The target is a primase C-terminal 2 domain-containing protein from Alistipes.

Target sequence: METLVDELRKRKANIAENRSDRYAIGCSLASELKERGRAFFHTVSSLSAKYDARKCNRQYDRCLIHCDRYTLDTFFRYCKEAWLRW

Starting nanobody, numbered sequentially along the chain: QVQLQESGGGLVQAGGSLRLSCAASGRTSGILAMGWFRQAPGKEREFVAAIDWSDGTTNYADSVKGRFTISRDNAKNTVYLQMNSLKPEDTAVYYCAAFAIVGLAGLKTYWGQGTQVTVSS

A model of the two together, with the target as the first chain:
Amino acid sequence: METLVDELRKRKANIAENRSDRYAIGCSLASELKERGRAFFHTVSSLSAKYDARKCNRQYDRCLIHCDRYTLDTFFRYCKEAWLRW
Amino acid sequence: QVQLQESGGGLVQAGGSLRLSCAASGRTSGILAMGWFRQAPGKEREFVAAIDWSDGTTNYADSVKGRFTISRDNAKNTVYLQMNSLKPEDTAVYYCAAFAIVGLAGLKTYWGQGTQVTVSS
Repeated sequence: METLVDELRKRKANIAENRSDRYAIGCSLASELKERGRAFFHTVSSLSAKYDARKCNRQYDRCLIHCDRYTLDTFFRYCKEAWLRW
Repeated sequence: QVQLQESGGGLVQAGGSLRLSCAASGRTSGILAMGWFRQAPGKEREFVAAIDWSDGTTNYADSVKGRFTISRDNAKNTVYLQMNSLKPEDTAVYYCAAFAIVGLAGLKTYWGQGTQVTVSS
């Protein structure tokens, strides 16, 4: 994750700003990585000025409970789309 | 784990054309997108063009739109930049870039060493 945040931050590419995109990213991470994805979700969410760590944890908890049909491809697609719009 | 090699740079008169190539080697299966950036003396590196490696969708900086065309050859792991109607302000070192998966969920931009493009008036 070390270079992803820097690249997103440089371009001010907040891929998790709106709720539906944030849910899809959270589901993608939770489905594949379970608890290992929590840190990634915080990192991506922290690019928003609205970031709140407690809300972020609650959002991820819901993803862990409700998401099991996403793959990391969804997360990768969001990151790729942001990179393409440099 | 991805290595990028640019070629095709050089000296050209204003109004002329050049075609840049960038071949990717190493762990290329994780490449999601490739692109071109440039850096003129005393300026920050700026975006030029990018292409989605799977579906070929492109994006261009406004300053090159209509003059430059990015394309890809997935079989050769190579991206191209056709530069037409070149202007002196296009003078820069052009860098190839690849956005790729690293490990389980890591993502990284890989950079080439750059190729010089000089446009004389």

Every structure here, and every gain, loss or lack of change, is computed rather than measured.

## Alanine 97 to tyrosine

The starting design is the current lead, and the first variant changes its alanine 97 to tyrosine. This CDR3 alanine rests against the target's Trp83.

The mutation is predicted to be severely damaging, and no reliable binding pose emerges. A space that suits a methyl group probably cannot hold an aromatic ring.

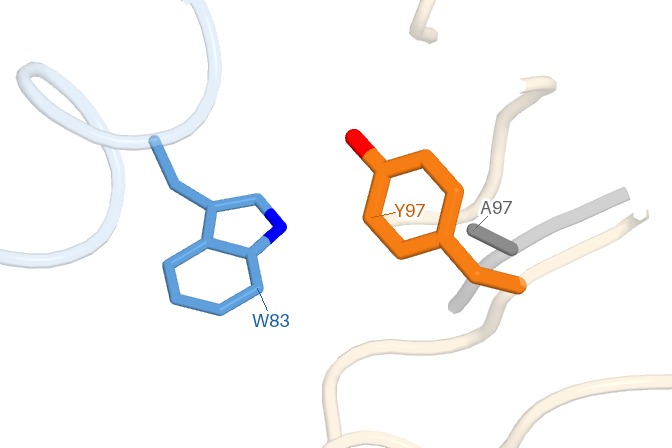
Alanine 97 to tyrosine beside target Trp83, with the old side chain in gray, the new one in orange and the target in blue. The close-ups each come from a single predicted structure, whose polar contacts are dashed; only those that persist from model to model count as bonds in the text.

## Alanine 98 to glycine

Next door, alanine 98 to glycine removes a CDR3 side chain that only grazes the target's Trp83.

The change is predicted to be tolerated but brings no gain, so the current lead stays. Glycine keeps the marginal contact, while binder Thr109 loses a backbone hydrogen bond to target Glu7. Neither that bond nor the methyl group seems essential.

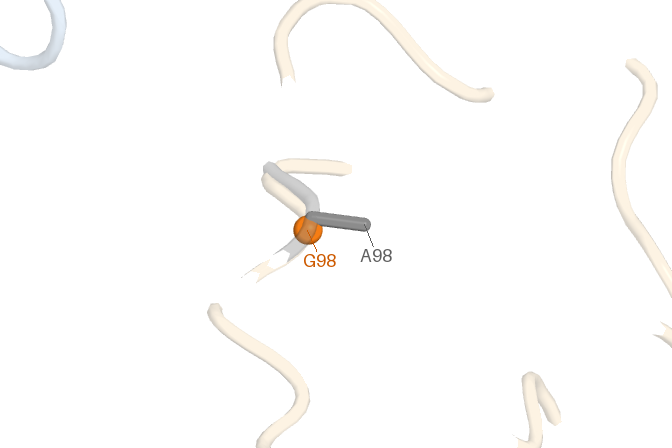
Alanine 98 to glycine, with no target residue near enough to draw.

## Alanine 33 to threonine

In CDR1, alanine 33 to threonine enlarges a residue that sits against the target's Trp83 and Leu84.

This variant is predicted to be damaging and is set aside. Thr33 touches Lys80 and Trp83 of the target but leaves Leu84. Other contacts shuffle: binder Phe47 moves from target Trp86 to Leu84, and binder Leu32 and Asp52 stop packing against Lys80. The branched side chain may nudge the whole interface out of register.

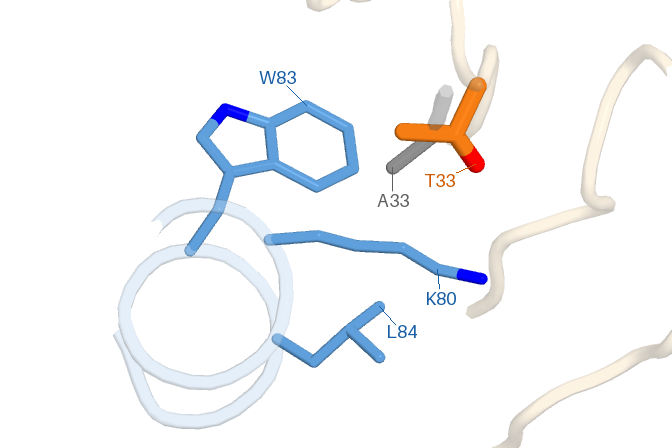
Alanine 33 to threonine among target Lys80, Trp83 and Leu84.

## Positions 32 and 104

Two mutations arrive together: leucine 32 to isoleucine in CDR1 and leucine 104 to valine in CDR3. The leucines contact the target's Lys80 and Leu33, respectively.

The pair is predicted to be tolerated, without displacing the current lead. Ile32 still meets Lys80, whereas the shorter Val104 only brushes target Leu33, Leu72 and Phe76. That suggests leucine's packing at 104 contributes little.

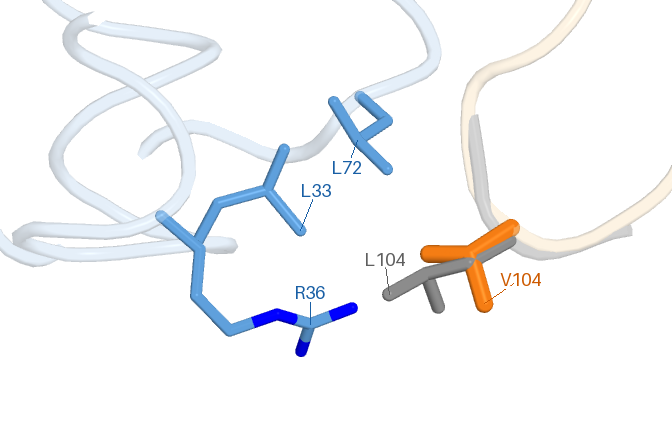
Leucine 104 to valine near target Leu33, Arg36 and Leu72.

## Alanine 50 to tyrosine

Alanine 50 to tyrosine puts a ring in CDR2 where a methyl group meets the target's Leu84.

The result is predicted to be highly damaging, with no dependable model of the complex. As at position 97, crowding is the likely cause: an alanine at an interface can mark a place where two surfaces already fit closely.

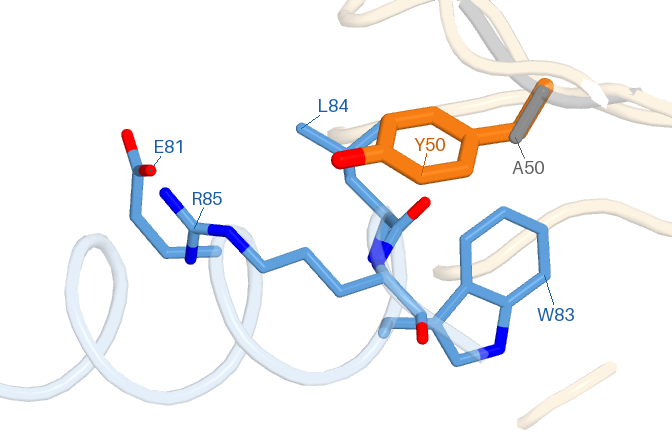
Alanine 50 to tyrosine, overlaid on the earlier design's pose, with target Glu81, Trp83, Leu84 and Arg85.

## Positions 32 and 52

Leucine 32 to isoleucine returns, now with aspartate 52 to serine in CDR2. Both original residues touch the target's Lys80. Asp52 also forms a salt bridge with it and lies against target Leu84.

This combination is predicted to be severely damaging, and the nanobody finds no convincing pose. Serine cannot supply the negative charge that pairs with lysine. Since Ile32 is tolerated in the earlier pair, the lost salt bridge is the stronger suspect, though serine is not tested alone.

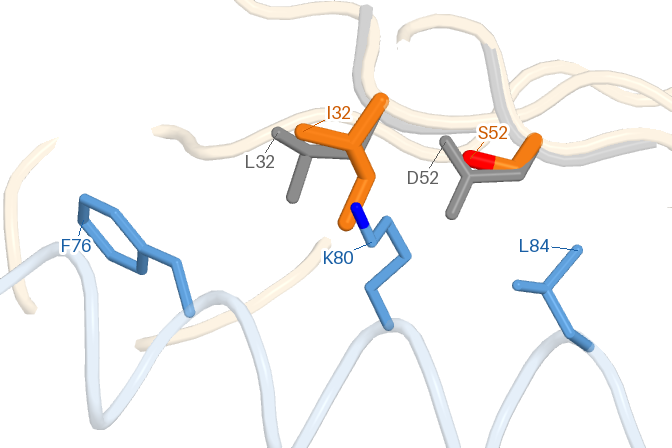
Aspartate 52 to serine and leucine 32 to isoleucine, overlaid on the earlier design's pose, with target Phe76, Lys80 and Leu84.

## Positions 99 and 106

This variant combines phenylalanine 99 to methionine with glycine 106 to arginine, both in CDR3. Phe99 lies against the target's Cys79, Lys80 and Trp83, while Gly106 has no lasting contact.

Together they are predicted to be advantageous, and the variant becomes the current lead. Met99 keeps Lys80 and Trp83 and trades Cys79 for target Leu4. Arg106 reaches target Phe40, and binder Ala105 picks up target Phe75, although binder Phe37 loses Trp83. A flexible methionine may fit better than a rigid ring, and arginine's long side chain can lie along an aromatic face. Either mutation, or both, could be responsible.

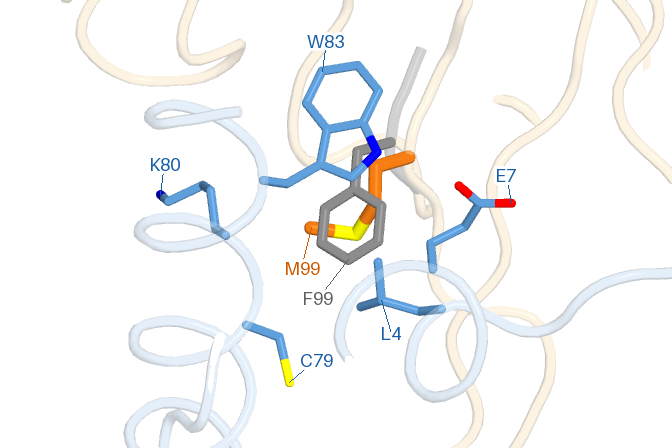
Phenylalanine 99 to methionine among target Leu4, Glu7, Cys79, Lys80 and Trp83.

## Serine 54 to alanine

Serine 54 to alanine removes a hydroxyl from a CDR2 residue that just skims the target's Lys80.

The swap is predicted to be neutral and is not carried forward. Ala54 makes no persistent contact, so this position probably lies at the fringe of the interface.

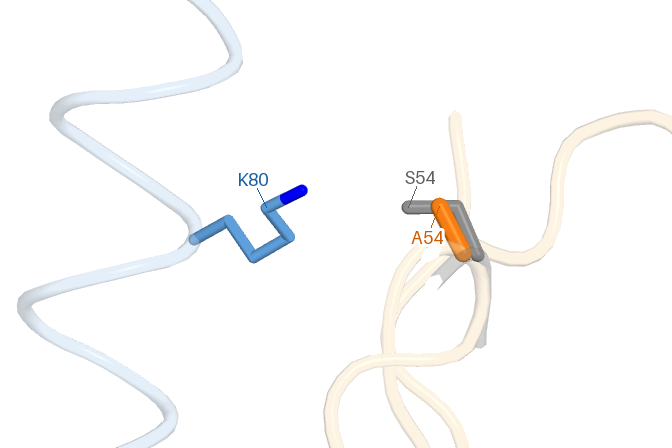
Serine 54 to alanine beside target Lys80.

## Methionine 34 to valine

Back in CDR1, methionine 34 to valine alters a residue with only a glancing contact to the target's Trp83.

Valine is predicted to be damaging, so methionine stays. The faint Trp83 contact remains, but binder Ala50 loses its packing with target Leu84. The effect may be indirect, since this position usually points into a nanobody's core and supports the loops.

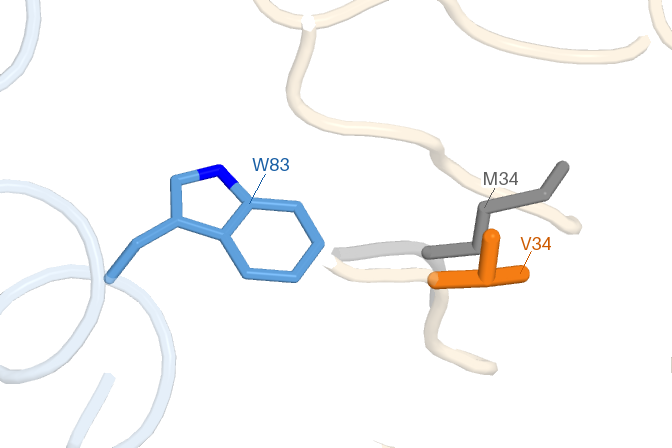
Methionine 34 to valine near target Trp83.

## Aspartate 52 to phenylalanine

Aspartate 52 to phenylalanine replaces the CDR2 residue that pairs with the target's Lys80 and touches its Leu84.

On its own, this mutation is predicted to be strongly damaging, leaving no trustworthy pose. Phenylalanine removes the charge and adds bulk, and both plausibly hurt.

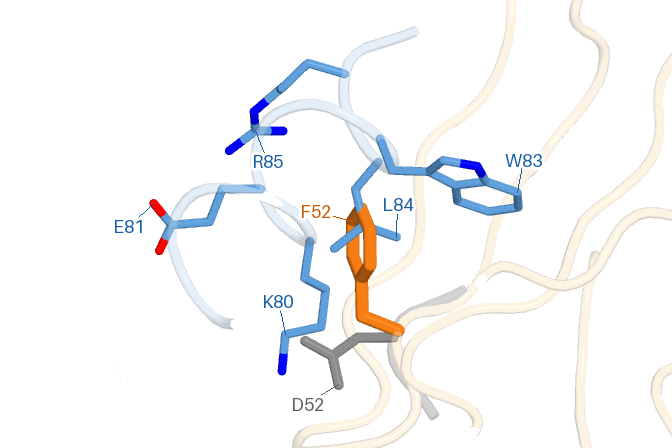
Aspartate 52 to phenylalanine, overlaid on the earlier design's pose, with target Lys80, Glu81, Trp83, Leu84 and Arg85.

## Leucine 104 to tyrosine

Leucine 104 to tyrosine places an aromatic side chain where CDR3 meets the target's Leu33.

The variant is predicted to be damaging and is dropped. Tyr104 keeps Leu33 and adds a hydrogen bond to the backbone of target Glu32. However, binder Ala105 and Arg106 lose target Phe75 and Phe40, respectively. Accommodating the ring seems to cost the loop more than the new bond returns.

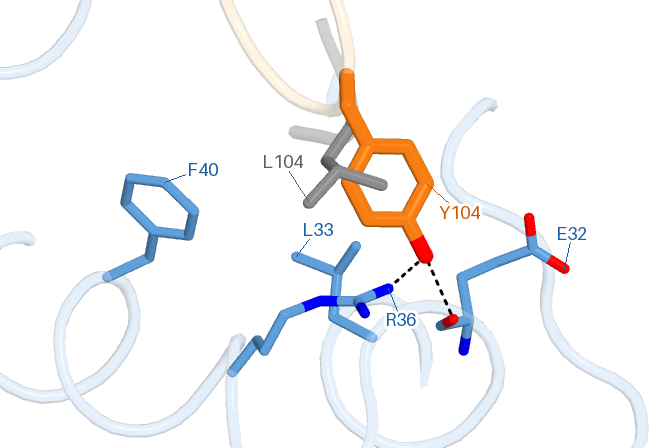
Leucine 104 to tyrosine with target Glu32, Leu33, Arg36 and Phe40.

## Positions 52 and 106

Here aspartate 52 to proline accompanies arginine 106 to lysine. Asp52 holds the salt bridge to the target's Lys80, and Arg106 leans on the target's Phe40.

The double mutation is predicted to be severely damaging, and its pose cannot be placed with confidence. Proline removes the charge and constrains the backbone. Lysine's share is unknown, but the other replacements of Asp52 point to position 52 as the likely cause.

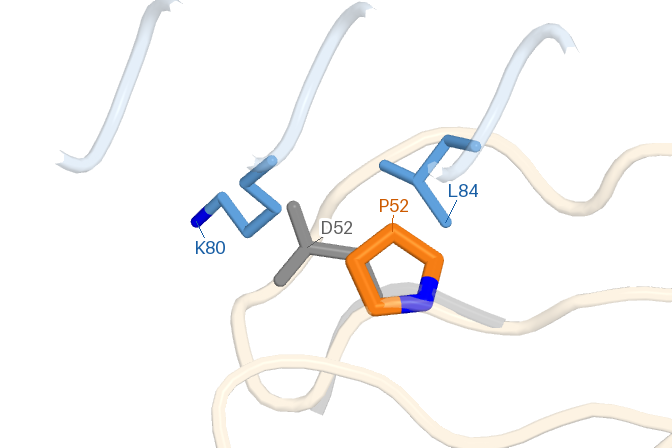
Aspartate 52 to proline, overlaid on the earlier design's pose, with target Lys80 and Leu84.

## Leucine 104 to aspartate

Leucine 104 to aspartate brings a negative charge to CDR3's hydrophobic contact with the target's Leu33.

This mutation is predicted to be advantageous and joins the current lead. Asp104 still touches Leu33, adds target Phe40 and forms a salt bridge with target Arg36. Elsewhere, binder Ala33 loses target Leu84, and binder Arg106 loses Phe40. The charge pair, which leucine, valine and tyrosine cannot offer, probably outweighs those losses.

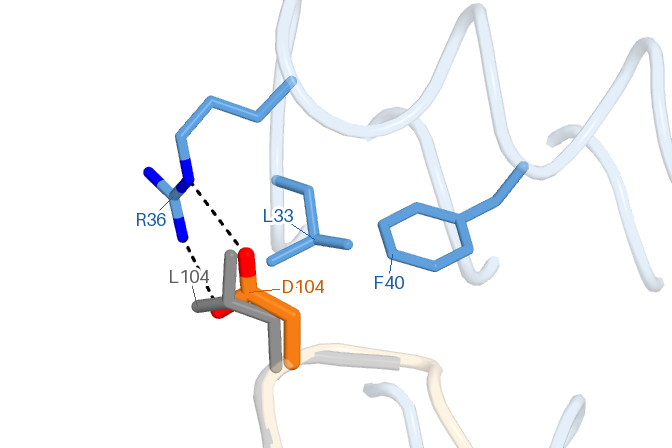
Leucine 104 to aspartate with target Leu33, Arg36 and Phe40.

## Glycine 30 to serine

Glycine 30 to serine adds a small polar side chain at a CDR1 position with no stable target contact.

Serine is predicted to be tolerated, with no real change, and the current lead keeps its glycine. Ser30 does not engage the target either, which likely explains the indifference.

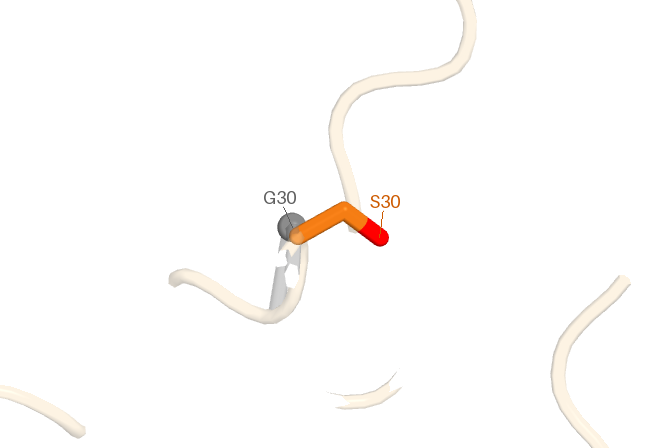
Glycine 30 to serine, with no target residue close enough to show.

## Methionine 99 to leucine

Methionine 99 to leucine revisits a CDR3 residue that, in the current lead, touches the target's Lys80 and Trp83.

Leucine is predicted to be advantageous, making this variant the current lead. Leu99 nestles against target Leu4 and Trp83 and gives up Lys80. Binder Ala33 regains target Leu84, and binder Arg106 regains target Phe40. A compact, less flexible hydrophobic side chain may let the surrounding loops settle more closely.

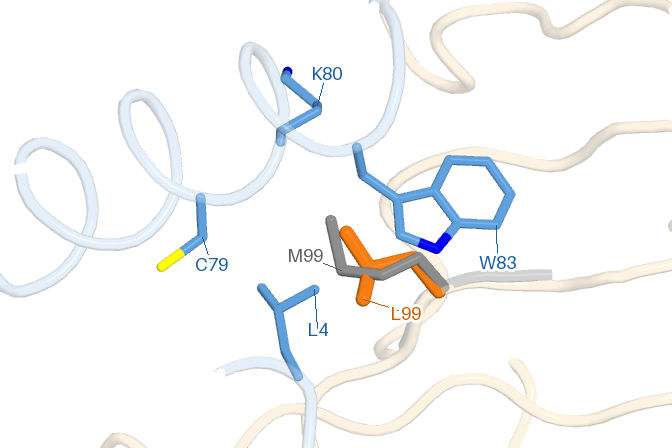
Methionine 99 to leucine among target Leu4, Cys79, Lys80 and Trp83.

## Threonine 109 to asparagine

Threonine 109 to asparagine changes a CDR3 residue that hydrogen bonds to the target's Glu7 and Trp83 and also presses against that tryptophan.

The mutation is predicted to be damaging, so threonine remains. Asn109 keeps only the hydrogen bond to Trp83. Threonine's hydroxyl and methyl groups apparently do two jobs that an amide cannot combine here.

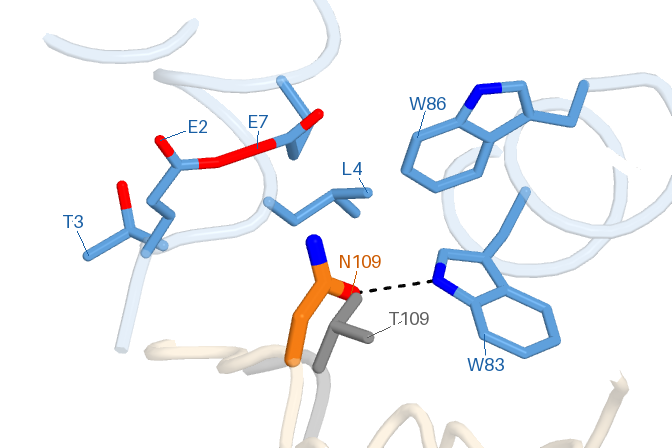
Threonine 109 to asparagine with target Glu2, Thr3, Leu4, Glu7, Trp83 and Trp86.

## What this target wants

The best design carries three CDR3 mutations: phenylalanine 99 to leucine, leucine 104 to aspartate and glycine 106 to arginine. Together they are predicted to be strongly advantageous over the start, and the interface is modelled with confidence.

Final sequence: QVQLQESGGGLVQAGGSLRLSCAASGRTSGILAMGWFRQAPGKEREFVAAIDWSDGTTNYADSVKGRFTISRDNAKNTVYLQMNSLKPEDTAVYYCAALAIVGDARLKTYWGQGTQVTVSS

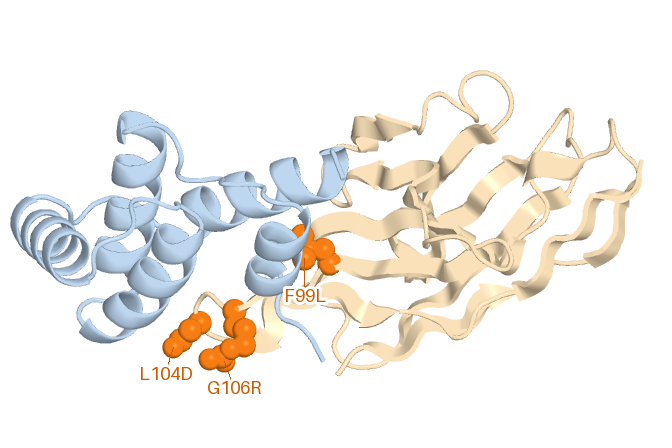
The whole final complex, with the target in pale blue, the binder in pale orange and the side chains that differ from the start as orange spheres.

The predictions favor a close fit around the target helix bearing Phe76, Lys80, Trp83 and Leu84. On the binder, that means small alanines at 33, 50 and 97, an aspartate at 52 to pair with Lys80, a leucine at 99 and a threonine at 109. Binder Ile101 and Leu107 cover target Phe76, and framework Phe37 and Phe47 meet target Trp86, although no variant tests these four positions.

At the neighboring target patch of Leu33, Arg36 and Phe40, the predictions favor an aspartate at binder position 104. Arg106 adds packing there, but its benefit is never isolated.

They argue against enlarging the three close-fitting alanines, replacing Asp52, putting tyrosine at 104, or exchanging Met34 for valine or Thr109 for asparagine. Small changes at binder positions 30, 54 and 98 are expected to matter little.